The binder covers a largely helical surface of a bacterial hydrogenase maturation protease. Leucine, isoleucine, phenylalanine and methionine side chains lie there among charged residues, several asparagines and a loop tyrosine.

Target sequence: MRYLIGVGNYCAFDDSIGLRIVERIAEGGLEQGFRAIDLSGNTLNLLNFLEPATEHILIVDSARMGKAPGEHAFFSPAQVETRKELSGLTTHEGDLLKILEFARQMNYHLPPITFMGIEPQSVDNAMGLSEALRLRLPEYVDAAIRRCLA

Starting design, an 82-residue minibinder: GYEEAVLAVAEIVVDMAERIFEESGLSEKVVADVVRVTRGAIAKLEAIPPSPQARALHAALSGYLPRLEEADREKKAERRRQ

Folding the sequences together gives this model.
Amino acid sequence: MRYLIGVGNYCAFDDSIGLRIVERIAEGGLEQGFRAIDLSGNTLNLLNFLEPATEHILIVDSARMGKAPGEHAFFSPAQVETRKELSGLTTHEGDLLKILEFARQMNYHLPPITFMGIEPQSVDNAMGLSEALRLRLPEYVDAAIRRCLA
Amino acid sequence: GYEEAVLAVAEIVVDMAERIFEESGLSEKVVADVVRVTRGAIAKLEAIPPSPQARALHAALSGYLPRLEEADREKKAERRRQ
């Protein structure tokens, strides 16, 4: 099975982008060849997907990457770790790296894992998305699905 | 070495144990796994030479273990009711 997993906070504006992507996939009935999972802030539940039948996990989150708002990029866990050392991480990325290290130490099955980072415009305490991200939501959905299935 | 590896794993397990108390929506499997690895980490800490760090990690995990075991029992009881 392949998983497209959204992490974030619905109450933190653009930090909800991963959750909004999963929401749009579910509402659109687009889960062909993969499952879309809303983890929200319950990142420890990632361990439930680290099983032998898992072929790939794509994790979608907001990330400050030094790009223009609304741009996206894909990273391996090793590339995320390198970025941590150079520029720091968001709260969710740091948590996910710790969970993956725990999983490795405890001999969980570790499939190929890809991070999809989306540059936020704002992460203030608010519901919804900035216009920069909202207008590109179909682009993110398409890019996430294609990468999850690659 | 081995002592450093035991301490590093124990620190990760402390973080995971604390998340059990802070997060909702955790699966029965995840809670059970954290209980199991906490017991293992305590045993490994007891098998290495004493140090301030080893004592601190042992104290934290030993203190958390009864609460983790109760959380595991509560998850299993919830599943049986549903």

The binder faces this surface with its first two helices and the loop between them. All structures and effects are computed predictions, with no laboratory measurement behind them. Each mutant is made from, and compared with, the best design so far, called the baseline.

## Mutant 1: V30I

The predicted interaction with the target is essentially unaffected by V30I. On helix 2, the valine rests against target L44 and L47, and isoleucine keeps both while reaching N48. Binder E23 also gains a hydrogen bond to target T43. These additions bring no clear benefit, and the starting design remains the baseline.

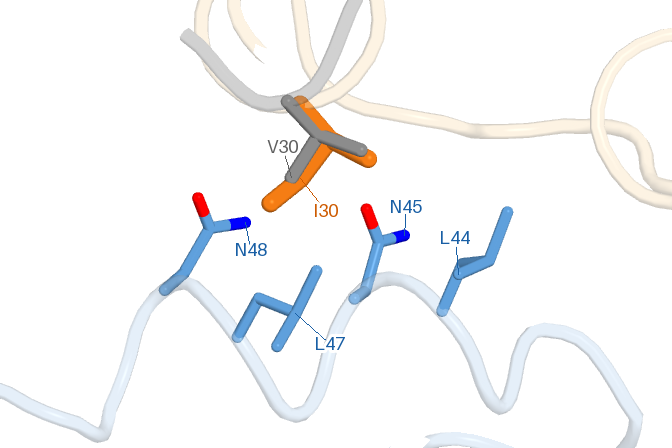
V30I beside target L44, N45, L47 and N48, with the old side chain in gray, the new one in orange and target residues in blue. Each close-up shows one of several predicted models, with close polar atoms joined by dashes; the discussion ignores those that don't recur across predictions.

## Mutant 2: M16Q/K29Q

M16Q/K29Q is estimated to diminish binding sharply. In the baseline, M16 on helix 1 lies against target F102, while K29 on helix 2 only grazes target N48 and Y108. The mutant cannot be placed reliably on the target. A polar amide is probably a poor substitute for methionine beside an aromatic ring, although the two edits are not separated. Neither is kept.

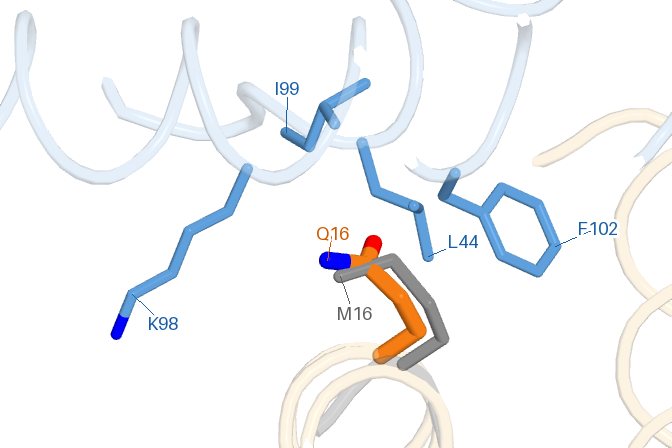
M16Q with target L44, K98, I99 and F102.

## Mutant 3: E23A/D33L/V37F

Predicted affinity following E23A/D33L/V37F falls far below the baseline's. Beforehand, loop residue E23 contacts target N42, while on helix 2, D33 hydrogen-bonds to target Y108 and V37 meets target F102 and M106. No dependable arrangement of the mutant complex emerges. Phenylalanine may be too bulky at position 37, though removing two polar groups could also contribute. The edits are dropped.

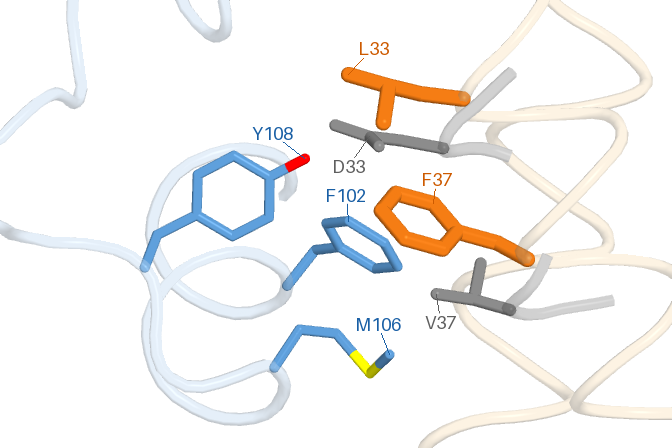
V37F and D33L near target F102, M106 and Y108.

## Mutant 4: E23D/S24F

Grafting E23D/S24F onto the baseline leaves its modelled grip about the same. The shorter aspartate still touches target N42. Next to it in the loop, S24 has a backbone hydrogen bond to that asparagine, whereas F24 finds no consistent partner. The bond therefore appears dispensable, and the baseline stands.

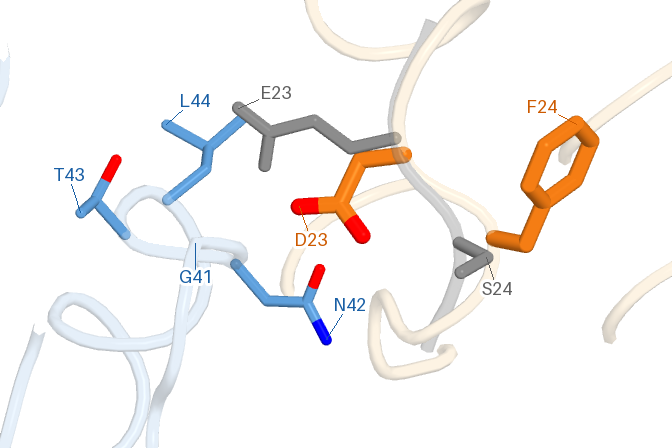
E23D and S24F alongside target G41, N42, T43 and L44.

## Mutant 5: I12N/E23I/K29I

The binder is changed by I12N/E23I/K29I, and what follows is a predicted impairment. In the baseline, I12 on helix 1 leans on target F102, E23 meets target N42, and K29 sits at the fringe. The mutant's position is too uncertain to assign contacts. Loss of a nonpolar partner for F102 is one plausible cause, but the other edits may share the cost. None is retained.

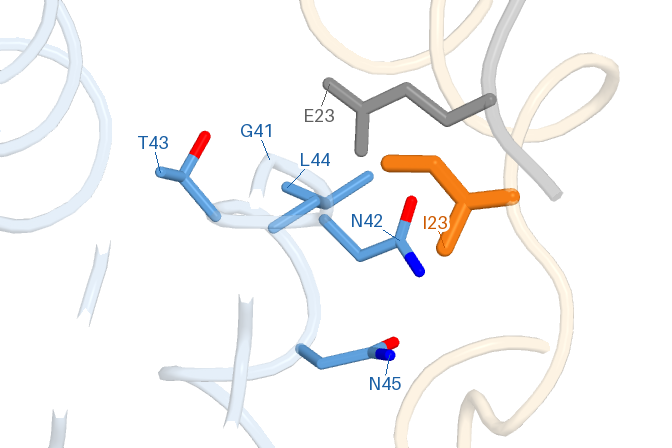
E23I with target G41, N42, T43, L44 and N45.

## Mutant 6: R19M/V37A

The computed interaction between the target and the R19M/V37A mutant benefits greatly. R19 on helix 1 forms a salt bridge with target D95. Methionine gives up that pairing but lies against target L44, D95, K98 and I99, suggesting that a flexible nonpolar chain suits this site better than a charge. The smaller A37 still reaches target F102 and M106. Elsewhere, binder D15 gains contact with target K98, and E23 hydrogen-bonds to target T43. Neither edit is tested alone, and both enter the new baseline.

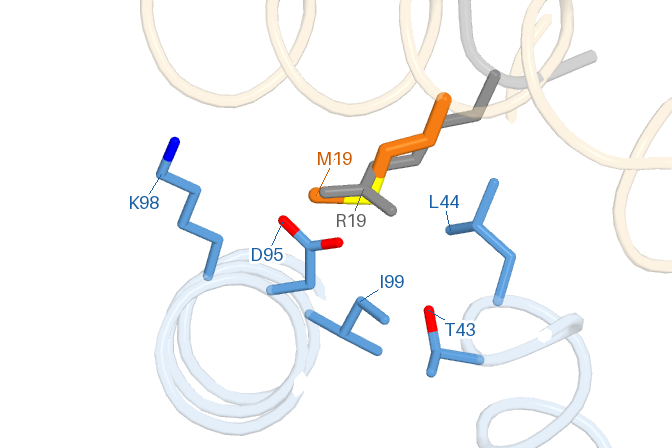
R19M among target T43, L44, D95, K98 and I99.

## Mutant 7: K29N/V30L

By the computed estimate, K29N/V30L greatly diminishes binding. Asparagine loses the lysine's faint contacts with target N48 and Y108, while leucine meets target L44 and L47 as valine does. These small differences do not explain so large a drop. Position 30 may prefer a side chain branched next to the backbone, as valine and isoleucine are, or asparagine may weaken helix 2. The pair is discarded.

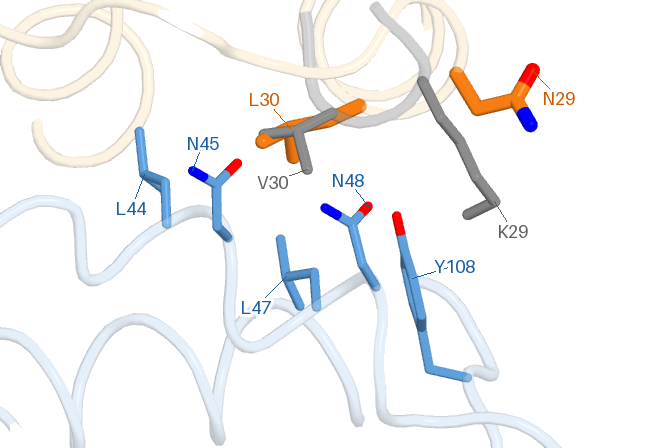
V30L and K29N beside target L44, N45, L47, N48 and Y108.

## Mutant 8: V9L/E23I/A37E

Expected affinity decreases steeply following V9L/E23I/A37E. On helix 1, L9 preserves the contact with target Q105. In this baseline, E23 hydrogen-bonds to target T43 and to the backbone of T43 and L44; isoleucine cannot, and retains only the N42 contact. E37 puts a charge against nonpolar target F102 and M106, and binder I20 loses target L44. Both the missing bonds and the added charge are likely costs, and the baseline is unchanged.

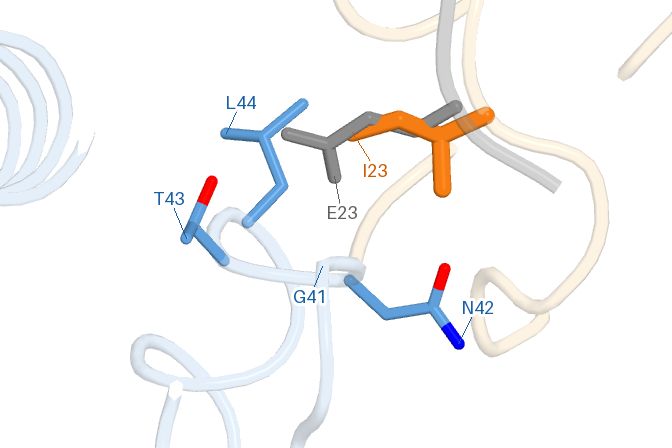
E23I next to target G41, N42, T43 and L44.

## Mutant 9: G25K/V30I

Adding G25K/V30I to the baseline leaves its predicted grip largely unchanged. Loop position 25 bonds to target N45 through the backbone, which lysine can do as well as glycine. I30 keeps the valine's contacts with target L44 and L47. Binder E23 loses a hydrogen bond to target T43 without evident penalty. Neither edit is adopted.

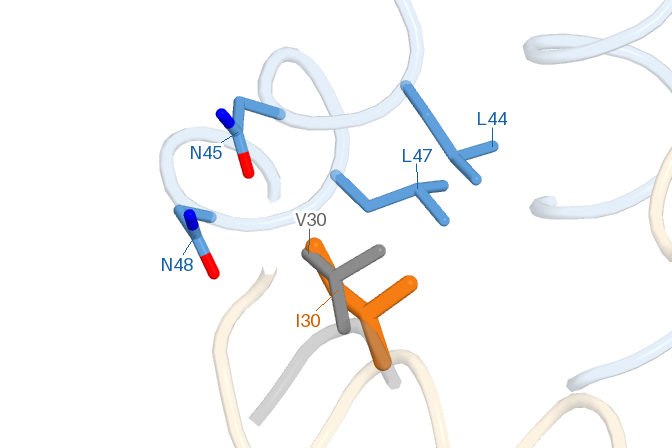
V30I with target L44, N45, L47 and N48.

## Mutant 10: L26T

The binder is changed by L26T, and the predicted result is enhanced binding. Both side chains rest on target L44, but with threonine in place, neighboring G25 gains a backbone hydrogen bond to target N42. The smaller, branched residue may let the loop settle more favorably against the target. T26 joins the baseline.

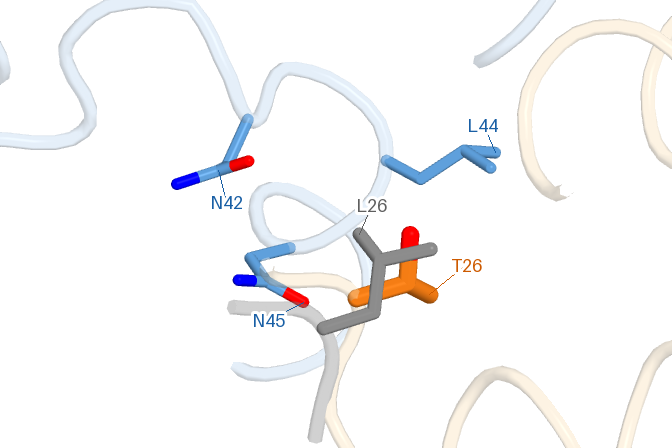
L26T near target N42, L44 and N45.

## Mutant 11: M19L/K29Q/D33P

The modelled interaction is about the same for the M19L/K29Q/D33P mutant. L19 holds target L44, D95 and I99 but not K98, consistent with nonpolar character mattering more than methionine itself. Q29 stays peripheral, and P33 replaces the hydrogen bond to target Y108 with glancing contacts to F102 and Y108. Binder V13 also loses target F102. The edits are tolerated together but not carried forward.

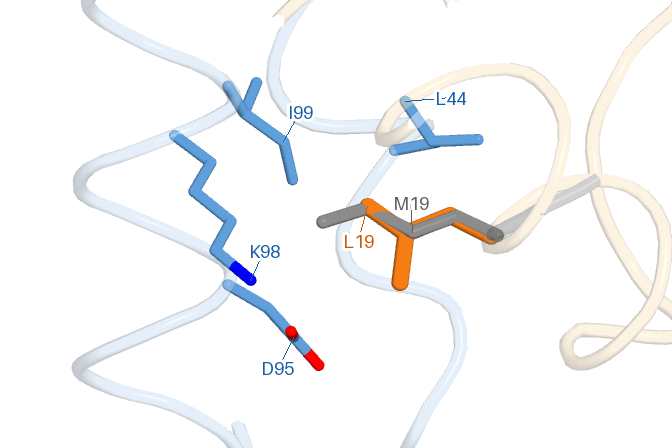
M19L among target L44, D95, K98 and I99.

## Mutant 12: E23T

E23T is estimated to make little difference to binding. Threonine exchanges the glutamate's hydrogen bonds to target T43 and L44 for a bond to N42. Binder V13 loses target F102, and G25 loses its bond to target N42. The new bond, or removal of a negative charge, may offset these losses. The baseline keeps E23.

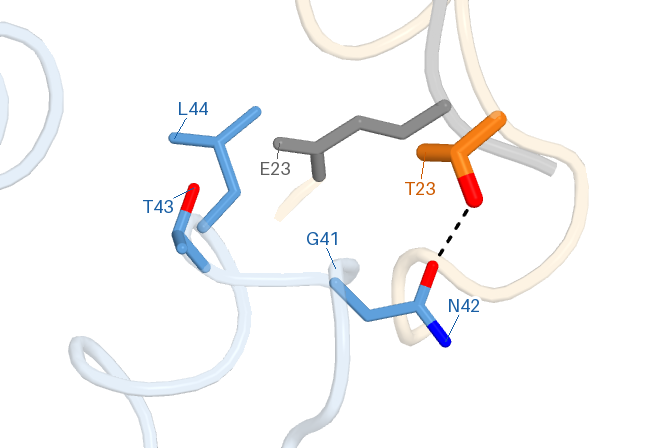
E23T alongside target G41, N42, T43 and L44.

## Mutant 13: E23H/V34F

Computed affinity following E23H/V34F decreases greatly. H23 touches target N42 but lacks the glutamate's bonds to T43 and L44. On helix 2, V34 contacts target F102, and the larger F34 extends to L44 as well. Binder S24 and T26 gain bonds to target N42 as G25 loses its own, and D33 settles against target Y108. Meanwhile, binder M19 and V30 lose target K98 and L44, respectively. This reshuffling suggests crowding by one or both rings, and the pair is dropped.

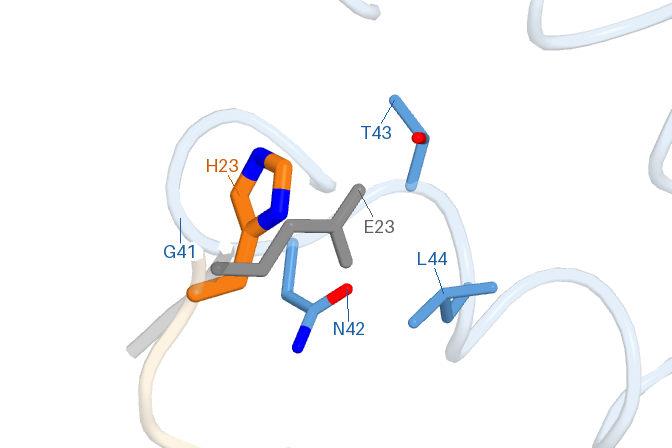
E23H with target G41, N42, T43 and L44.

## Mutant 14: T26N

Grafting T26N onto the baseline loosens its predicted grip. Where threonine rests on target L44, asparagine only brushes L44 and N45. The bond from binder G25 to target N42 disappears, as does the contact of V13 with target F102. Asparagine probably lacks the nonpolar surface that both threonine and leucine offer L44, so T26 stays.

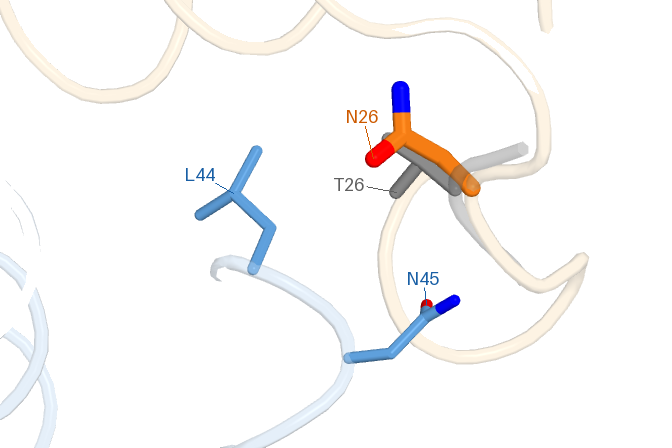
T26N beside target L44 and N45.

## Mutant 15: V9L/D33E

The binder is changed by V9L/D33E, with no net effect on predicted binding. Leucine meets target Q105 as valine does. The longer E33 keeps the hydrogen bond to target Y108 and also lies against it, while binder E23 adds contact with target L44. Positions 9 and 33 seem to gain little from extra length, and the baseline is retained.

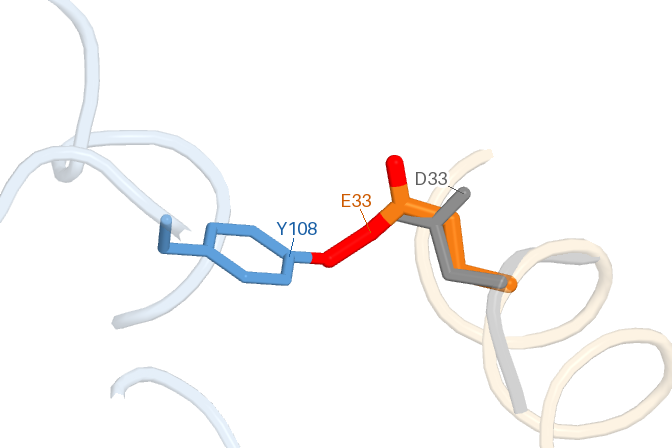
D33E with target Y108.

## Mutant 16: I20V/E23Q/D33A

The predicted interaction benefits from I20V/E23Q/D33A. On helix 1, the shorter V20 still contacts target L44. Q23 keeps the glutamate's contact with target N42 and its hydrogen bonds to T43 and the T43 and L44 backbone. A33 gives up the bond to target Y108 and scarcely reaches it. A neutral amide may preserve the loop's bonding while avoiding repulsion from nearby target D95, although no single edit can be credited. All three enter the baseline.

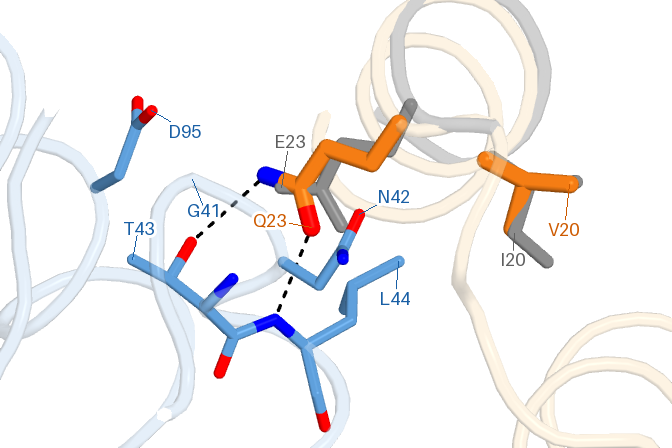
E23Q and I20V near target G41, N42, T43, L44 and D95.

## Mutant 17: M16Q/Q23E

M16Q/Q23E is estimated to diminish binding severely. M16 spans target K98, I99 and F102, whereas Q16 loses K98 and sets a polar group against the other two. E23 keeps the hydrogen bonds but returns a negative charge close to target D95, and binder V13 loses target F102. Both edits may contribute, and M16Q is also present in the large predicted loss of mutant 2. Neither is kept.

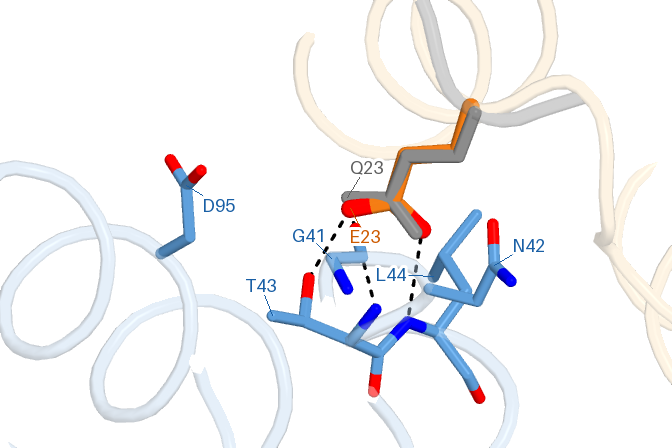
Q23E with target G41, N42, T43, L44 and D95.

## The resulting design

Mutant 16 is the best design overall. It carries R19M/I20V/E23Q/L26T/D33A/V37A relative to the start and is predicted to bind far better, with a confidently modelled interface.

Final sequence: GYEEAVLAVAEIVVDMAEMVFEQSGTSEKVVAAVVRATRGAIAKLEAIPPSPQARALHAALSGYLPRLEEADREKKAERRRQ

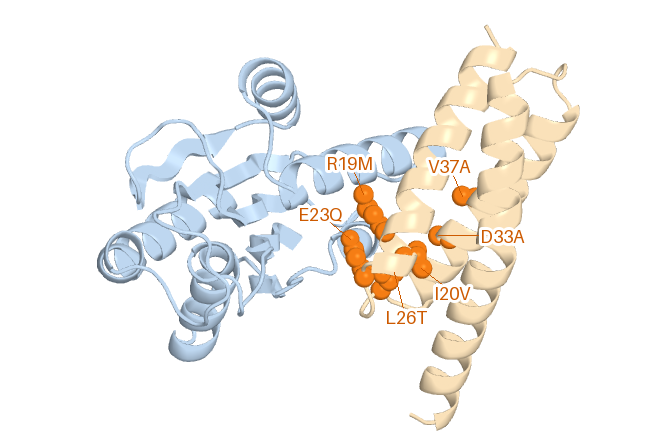
The whole final complex, with the target in pale blue, the binder in pale orange and side chains that differ from the start as orange spheres.

## What the target wants from a binder

The predictions favor nonpolar coverage of target L44, L47, I99, F102 and M106. On helix 1, binder I12, M16, M19 and V20 supply much of it, with methionine or leucine apparently suiting position 19 better than a salt-bridging arginine. Helix 2 contributes compact side chains: valine or isoleucine at 30 and alanine at 37.

In the binder's loop, the predictions favor hydrogen bonding. Neutral Q23 engages target T43 and the adjacent backbone, G25 and S27 engage target N42, N45 and N48 between them, and threonine at 26 outperforms both leucine and asparagine. Binder position 33 is permissive, and its bond to target Y108 appears unnecessary.

The changes to avoid are inferred from combined edits and are therefore less certain. They are polar residues at binder positions 12 and 16, aromatic bulk at 34 or 37, a charge at 37, leucine at 30 paired with asparagine at 29, and side chains at 23 that forfeit its hydrogen bonds without forming another.